The target is the endosomal/vacuolar adapter protein YPT35 from leotiomyceta, possibly just one domain of it: GAGAYVVWRCAVGLLGSGAGGAEVEMAKRYSEFDALHIALVRAFPHAVAMIPALPRKSLVSRFRPHFLESRRAGLQHFLSCVLLNPEFAASPILKDFVFS

Our starting binder is a nanobody of 116 residues: EVQLVESGGGQVETGGSLRLSCQASGSISSILLFAWFRQRPGKEREFVATIFNDEDFKTYGSSVKGRFTISRDNAKSTVYLQMNSLKPEDTAVYYCYAQEYEEQSWGQGTQVTVSS

The two are predicted to dock like this:
Amino acid sequence: GAGAYVVWRCAVGLLGSGAGGAEVEMAKRYSEFDALHIALVRAFPHAVAMIPALPRKSLVSRFRPHFLESRRAGLQHFLSCVLLNPEFAASPILKDFVFS
Amino acid sequence: EVQLVESGGGQVETGGSLRLSCQASGSISSILLFAWFRQRPGKEREFVATIFNDEDFKTYGSSVKGRFTISRDNAKSTVYLQMNSLKPEDTAVYYCYAQEYEEQSWGQGTQVTVSS
Repeated sequence: GAGAYVVWRCAVGLLGSGAGGAEVEMAKRYSEFDALHIALVRAFPHAVAMIPALPRKSLVSRFRPHFLESRRAGLQHFLSCVLLNPEFAASPILKDFVFS
Repeated sequence: EVQLVESGGGQVETGGSLRLSCQASGSISSILLFAWFRQRPGKEREFVATIFNDEDFKTYGSSVKGRFTISRDNAKSTVYLQMNSLKPEDTAVYYCYAQEYEEQSWGQGTQVTVSS
């Protein structure tokens, strides 16, 4: 959509399944990443310093293509770091986020 | 760039109370959450409590739940840790932590010593 969503292809093996090579496509909004960040901090408070910060939320620049691409890249980075952490990747929180 | 300065540490007897303060300065509007961590002698740093900057939502480590309370005063840009019913195992250096967009900030730490 008009910069409101980010589409990923996620390898199922990163979530602890034995599927290997399978991919899941998903589309998520910034607000859904915000909810994921909150849920991870709530579930894994001991690891709060290991959960990456979110990219800046735009309040005034929603139509600028460079801002939208930078936010998309930051959200991709956040998700990649979370998926590579075995504790987070195995959690129901992250599985629900990816498969919802 | 957020700077964090802790205060309120000191010595207290078992069963006593202390309140730690963490003063934030700089660009505080970008802060997503604050937390307290501690490092006990000979142990790794461990989580104590977290509070979100824009929501009244808090979490606590299991060893301090029911005894410690995290709170904030947004007008003073200050986060507090009220520590009640203190035990010798609460002896540690306590660190304030802030997570902002794309960055993390740590305070210098303040010593809390609980005598038996």

The site takes in the target's helical residues Asp34, His37, Ile38, Val41, Arg42, Val48 and Ala49, along with loop residues Pro45, His46 and Ile51 through Lys57. We number each chain sequentially, without an antibody scheme. All the structures and binding outcomes here are computed, and none is measured. Each variant is made from the parent, the best design so far, and is compared with it.

We begin with L32N/T59L, in the binder's CDR1 and CDR2. The starting design has no reliable pose, so we cannot say what Leu32 or Thr59 touches. Following these mutations, the binder is predicted to bind more weakly. It still has no settled position, so there are no contacts to explain why.

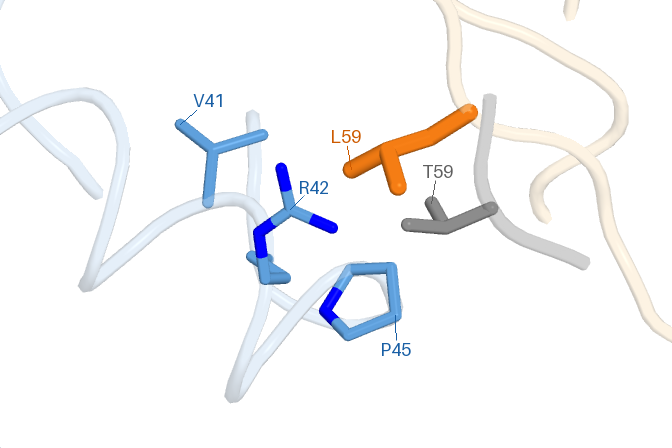
T59L near the target's Val41, Arg42 and Pro45, with the old side chain gray, the new one orange and target residues blue. Dashes in these pictures mark polar contacts in a single prediction; the text goes by what most predictions agree on, which may be fewer bonds.

L32P/Y101M changes CDR1 and CDR3, again at residues with no known partners. What this variant does to predicted binding is reduce it. Proline restricts the backbone and methionine replaces an aromatic ring, but without a dependable pose we cannot blame either.

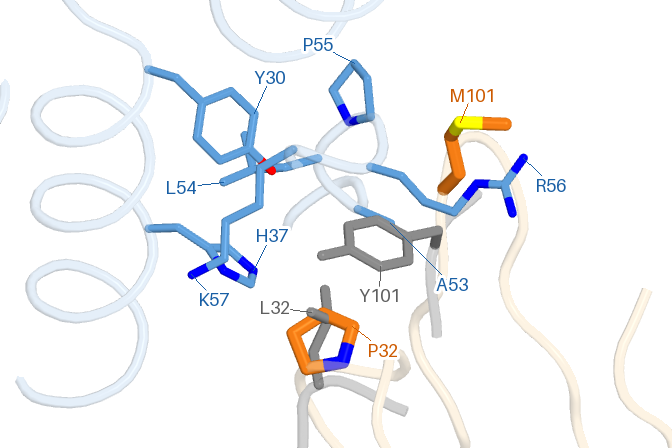
L32P/Y101M with the target's Tyr30, His37 and Ala53 through Lys57.

Y97H puts a smaller, more polar ring in CDR3, where Tyr97 has no assignable contacts. The expected effect on affinity is detrimental. The placement stays uncertain, and we keep the starting design.

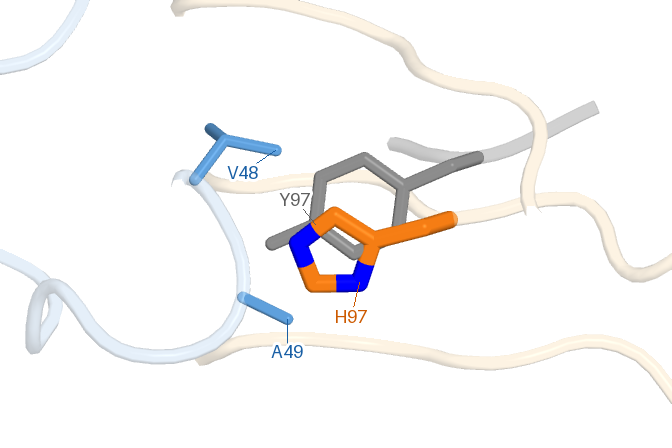
Y97H beside the target's Val48 and Ala49.

K58T/E103A removes a positive charge from CDR2 and a negative one from CDR3, neither with an established partner. With this pair, the binder is predicted to bind more strongly, and it becomes the parent. We now have a pose to read: Thr58 makes no lasting contact, and Ala103 just grazes the target's Ala53. That hardly explains the gain, which could come from either mutation.

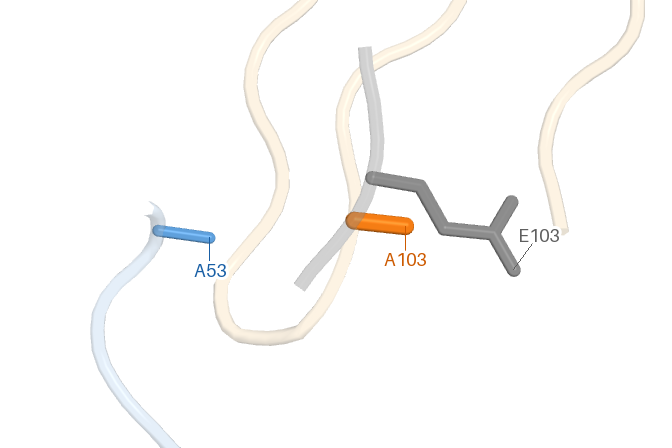
E103A beside the target's Ala53.

Now Q99H, in CDR3. Gln99 hydrogen bonds to the target's His37 and Ile51 backbone, and rests on its Ala53. What this variant does to modelled binding is improve it, so we carry it forward. His99 keeps the bond to His37 and packs against Val48 and Ile51, suggesting that a polar ring suits a spot with both polar and greasy neighbours. Elsewhere, the binder's Phe52 picks up the target's Arg42 and Tyr97 picks up Val48, while Phe47 leaves Val48 and Tyr101 leaves Pro55 and Arg56.

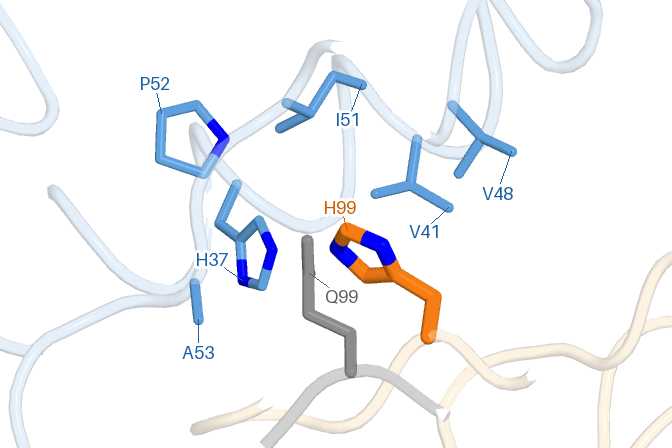
Q99H among the target's His37, Val41, Val48 and Ile51 through Ala53.

Y97K replaces the binder ring that now lies against the target's Val48 and Ala49. The predicted effect on affinity is severely detrimental. The pose is no longer reliable, plausibly because a flexible, charged chain is a poor cover for that nonpolar patch.

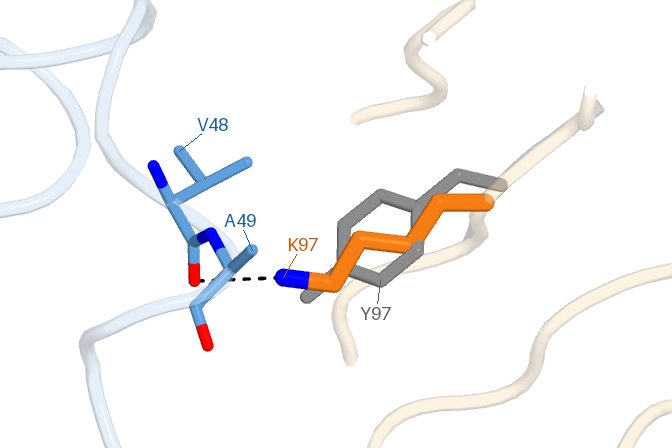
Y97K with the target's Val48 and Ala49.

Y97F takes only the hydroxyl off the same tyrosine. Following this mutation, the binder is expected to bind more weakly. Phe97 still packs on the target's Val48 and Ala49, so the contacts do not account for the loss. Since histidine, lysine and phenylalanine all fall short, I infer that both the ring and its hydroxyl matter.

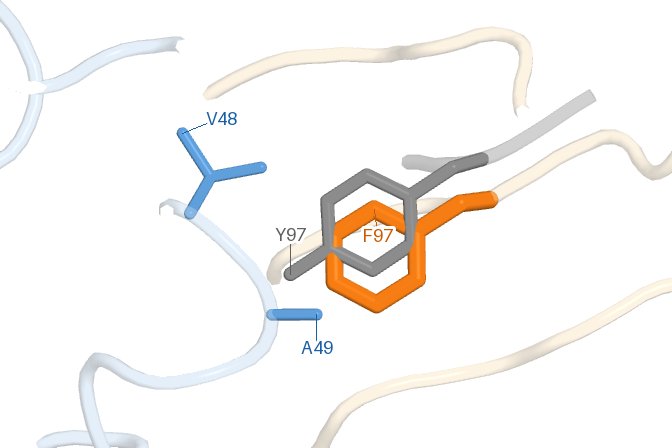
Y97F against the target's Val48 and Ala49.

L33D/F52S changes Leu33 in CDR1, which packs on the target's Val41 and Val48, and Phe52 in CDR2, which packs on Val41 and Arg42. What this variant does to predicted binding is reduce it sharply. No convincing pose remains. Both mutations put polar groups where hydrophobic ones covered Val41, a likely cause, though we cannot separate them.

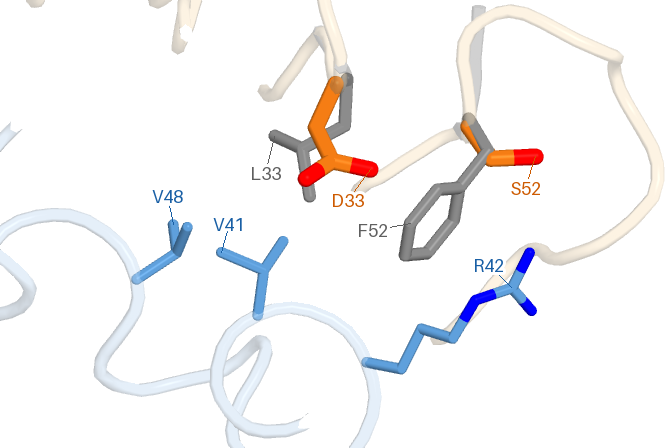
L33D/F52S laid onto the parent's pose, with the target's Val41, Arg42 and Val48.

F52A/A103I trims that same phenylalanine and enlarges Ala103, which brushes the target's Ala53. The computed effect on affinity is detrimental. Ala52 hardly reaches Arg42, and Ile103 still only brushes Ala53. The binder loses Glu55's salt bridge to Arg42 and the hydrogen bonds from Tyr101 and Gln104 to the target's backbone. New contacts from its Leu32, Tyr97 and Tyr101 apparently do not compensate. Lost bulk at 52 may be responsible, but it is not tested alone.

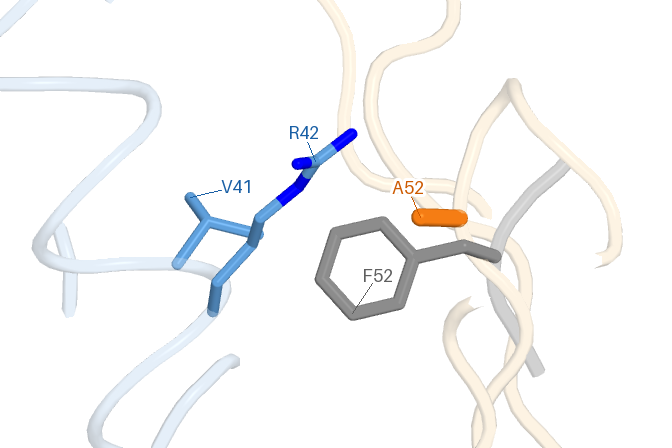
F52A near the target's Val41 and Arg42.

F52L/Y101W puts leucine in place of the ring on the target's Val41 and Arg42, and enlarges Tyr101, whose backbone hydrogen bonds to that of the target's Leu54. After these mutations, the binder is predicted to bind far more weakly. It has no trustworthy pose. Tryptophan may crowd the site, or leucine may fit poorly.

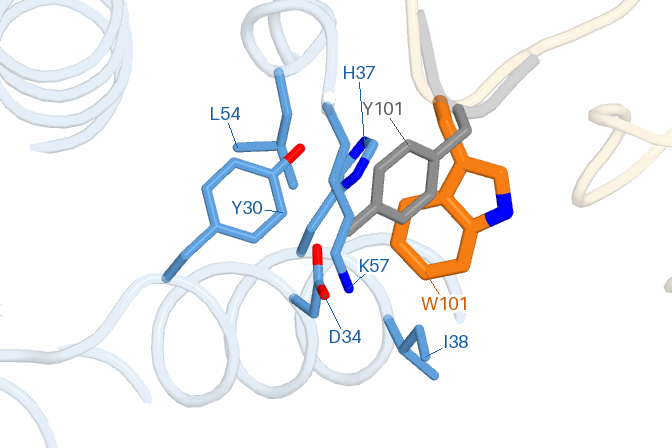
Y101W among the target's Tyr30, Asp34, His37, Ile38, Leu54 and Lys57.

E55Q/H99I alters Glu55 in CDR2, salt-bridged to the target's Arg42, and His99, which bonds to its His37 and packs on Val48 and Ile51. What this variant does to expected binding is reduce it greatly. We lose the defined pose. Glutamine lacks the charge and isoleucine lacks a hydrogen-bonding side chain, and either could be the reason.

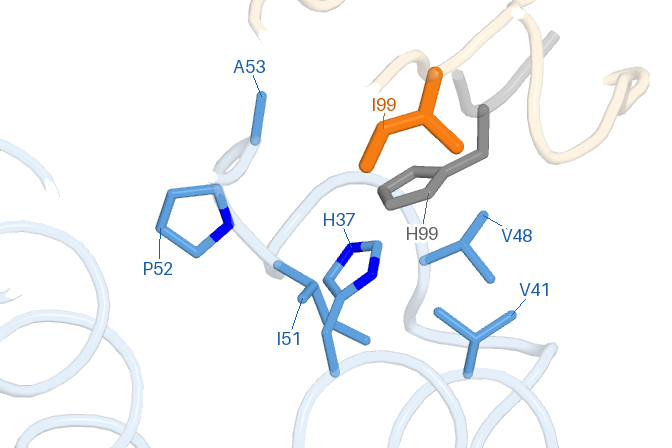
H99I with the target's His37, Val41, Val48 and Ile51 through Ala53.

H99N/E102Y changes that histidine along with CDR3's Glu102, which lies on the target's Arg56 and hydrogen bonds to its Lys57 backbone. The modelled effect on affinity is strongly detrimental, and the placement becomes uncertain. Asparagine may offer too little packing surface, or tyrosine may be too bulky at 102.

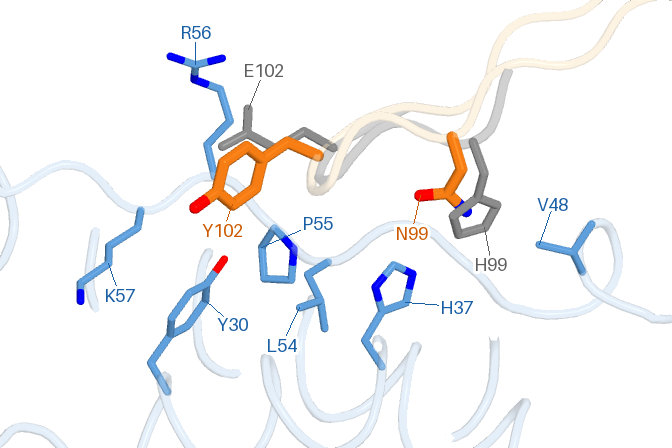
H99N/E102Y with the target's Tyr30, His37, Val48 and Leu54 through Lys57.

L32K puts a charge in CDR1, where Leu32 lightly touches the target's His37 and Ile38. Following this mutation, the binder is predicted to bind more weakly. Yet Lys32 forms a salt bridge with the target's Asp34, and both bonds to and packs on His37. Meanwhile the binder's Gln104 loses its bond to the Ala49 backbone. Perhaps the new polar contacts do not repay that loss and the cost of shedding water.

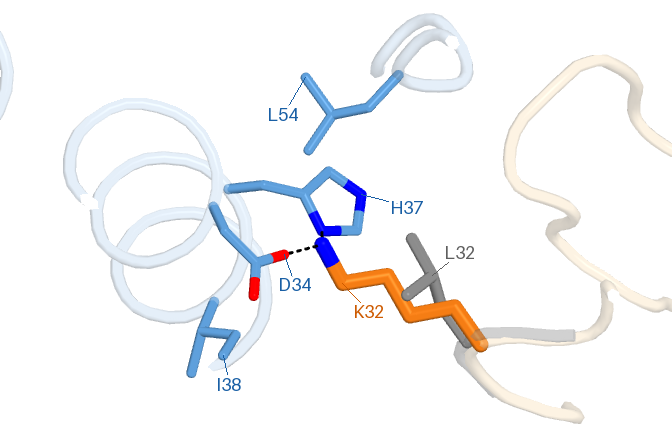
L32K with the parent laid onto the new pose, beside the target's Asp34, His37, Ile38 and Leu54.

E102K reverses the charge of the binder residue that meets the target's Arg56 and Lys57 backbone. What this variant does to computed binding is reduce it. Lys102 brings a positive charge close to Arg56, so repulsion is the likely reason.

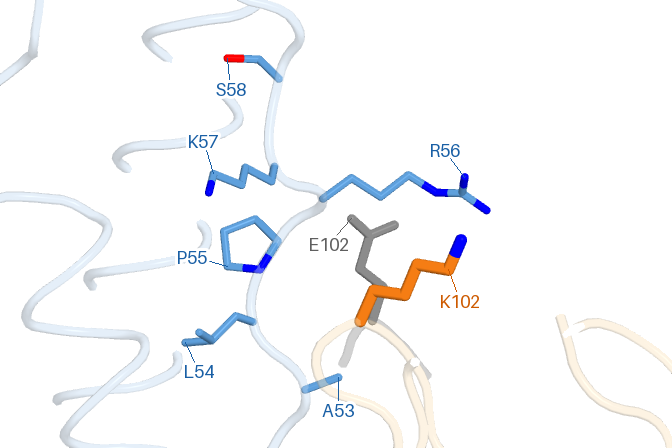
E102K beside the target's Ala53 through Ser58.

F57D replaces a CDR2 ring that only skims the target's Arg42. The predicted effect on affinity is beneficial, and this is our new parent. Asp57 itself has no steady partner, but the binder's Asp54 gains a salt bridge to Arg42, its framework Phe37 packs on Ala49, and His99 reaches Val41. The benefit seems indirect, perhaps from a more acidic loop settling beside the arginine.

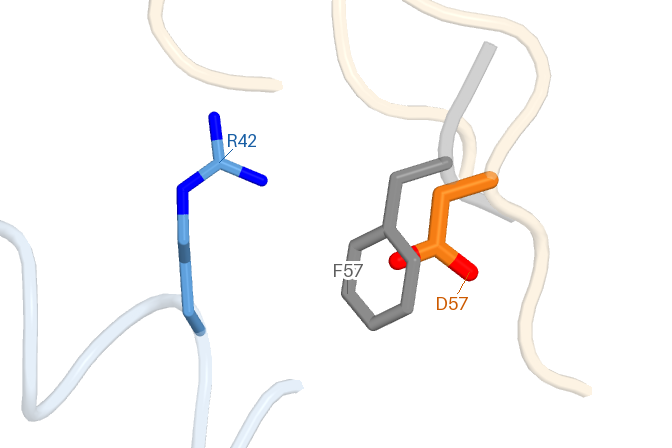
F57D near the target's Arg42.

D54Q neutralizes the CDR2 aspartate that has just paired with the target's Arg42. With this mutation, the binder is expected to bind about as strongly as before, so the parent stays. Gln54 makes no persistent contact. That salt bridge appears dispensable, possibly because other acids are close by.

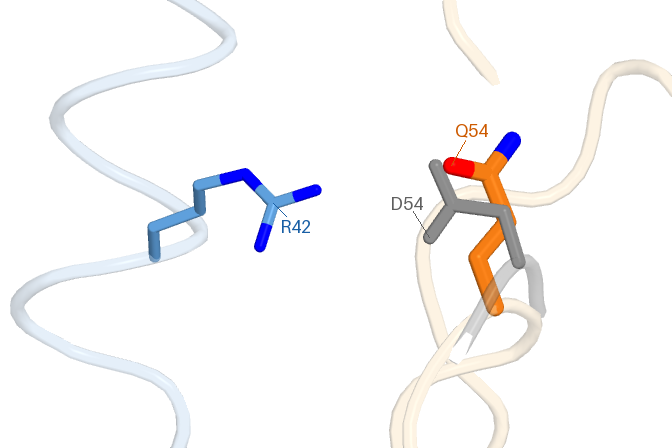
D54Q near the target's Arg42.

E55D/Y101L shortens the acid at 55, salt-bridged to the target's Arg42, and replaces Tyr101, which packs on Ile38 and makes the backbone bond to Leu54. What this variant does to predicted binding is improve it, and we keep both mutations. Asp55 retains the salt bridge. Leu101 retains the backbone bond and packs on the target's Asp34, His37 and Ile38, while the binder's His99 trades packing on Val41 for His37. Leucine may fit the helix more snugly, though the shorter acid could also contribute.

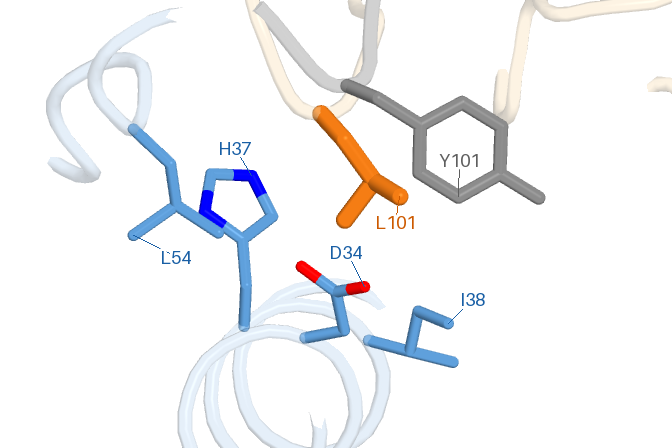
Y101L against the target's Asp34, His37, Ile38 and Leu54.

T50L/A103N enlarges Thr50 in CDR2, which rests on the target's Pro45, and Ala103, in glancing contact with Ala53. The expected effect on affinity is detrimental. Leu50 adds Val48 to its contacts, and Asn103 skims Ala53 and Arg56. But the binder's Leu32 comes off Ile38 and Val41, and Leu33 comes off Val41, suggesting that the added bulk lifts CDR1 from the helix.

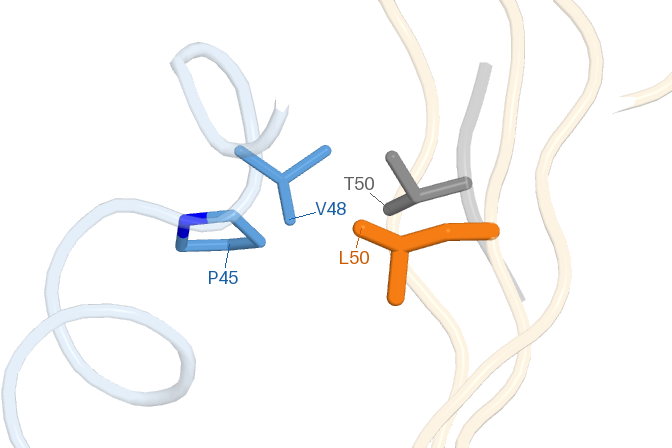
T50L beside the target's Pro45 and Val48.

F52M/E102V changes Phe52, now packed on the target's Val41, Arg42 and Pro45, and Glu102, packed on Arg56. Following these mutations, the binder is predicted to bind about as strongly as before, and the parent stands. Met52 keeps Val41 and Arg42, and Val102 keeps Arg56. A salt bridge that the binder's Asp57 makes to Arg42 in the parent is lost. Unless the effects cancel, neither the ring at 52 nor the acid at 102 seems essential.

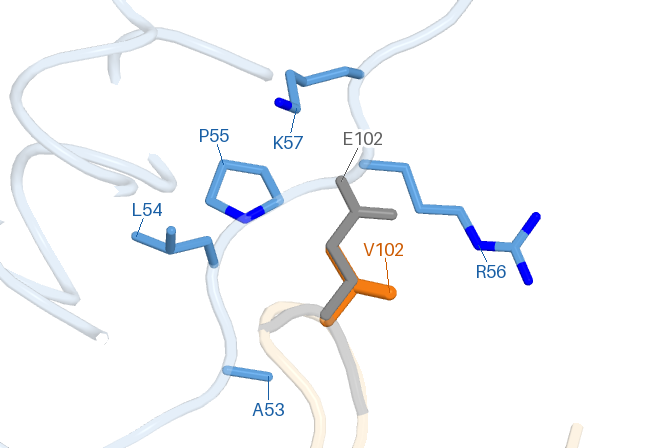
E102V beside the target's Ala53 through Lys57.

The best design overall carries E55D/F57D/K58T/Q99H/Y101L/E103A. It has a confidently modelled interface and is predicted to bind far better than the start: EVQLVESGGGQVETGGSLRLSCQASGSISSILLFAWFRQRPGKEREFVATIFNDDDDTTYGSSVKGRFTISRDNAKSTVYLQMNSLKPEDTAVYYCYAHELEAQSWGQGTQVTVSS

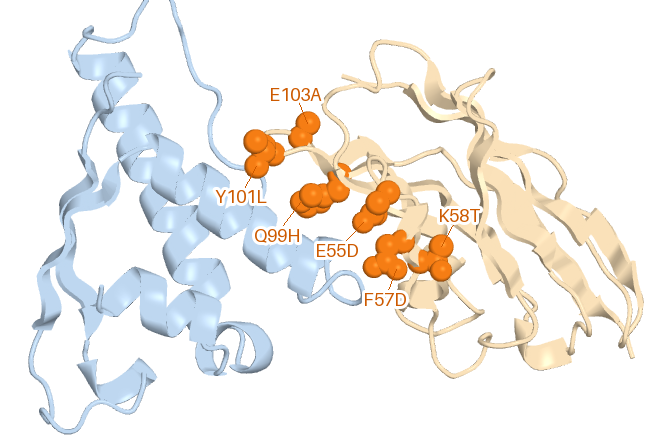
The final complex, with the target pale blue, the binder pale orange and side chains that differ from the start as orange spheres.

So what does this target want? The predictions favor nonpolar cover over its Ile38, Val41, Pro45, Val48 and Ala49. The binder supplies that through Leu32, Leu33 and a large hydrophobic side chain at 52, phenylalanine or perhaps methionine, supported by Thr50, Thr59 and the framework's Phe37 and Trp106. In CDR3 they favor tyrosine at 97, histidine at 99 to combine packing with a bond to the target's His37, and leucine at 101 against the helix. Backbone hydrogen bonds to the target's Leu54, from the binder's Leu101, and to Ala49 and Ile51, from Gln104, complete that loop's grip. Facing the target's Arg42, they favor an acidic CDR2, with aspartates at 55 and 57 and an optional one at 54.

The predictions argue against lysine at binder positions 32, 97 and 102. More tentatively, since these mutations come in pairs, they disfavor a charge at 33, a small residue at 52, and extra bulk at 50, 101 or 103. And they warn us that a mutation can add contacts of its own while leaving the interface as a whole worse off.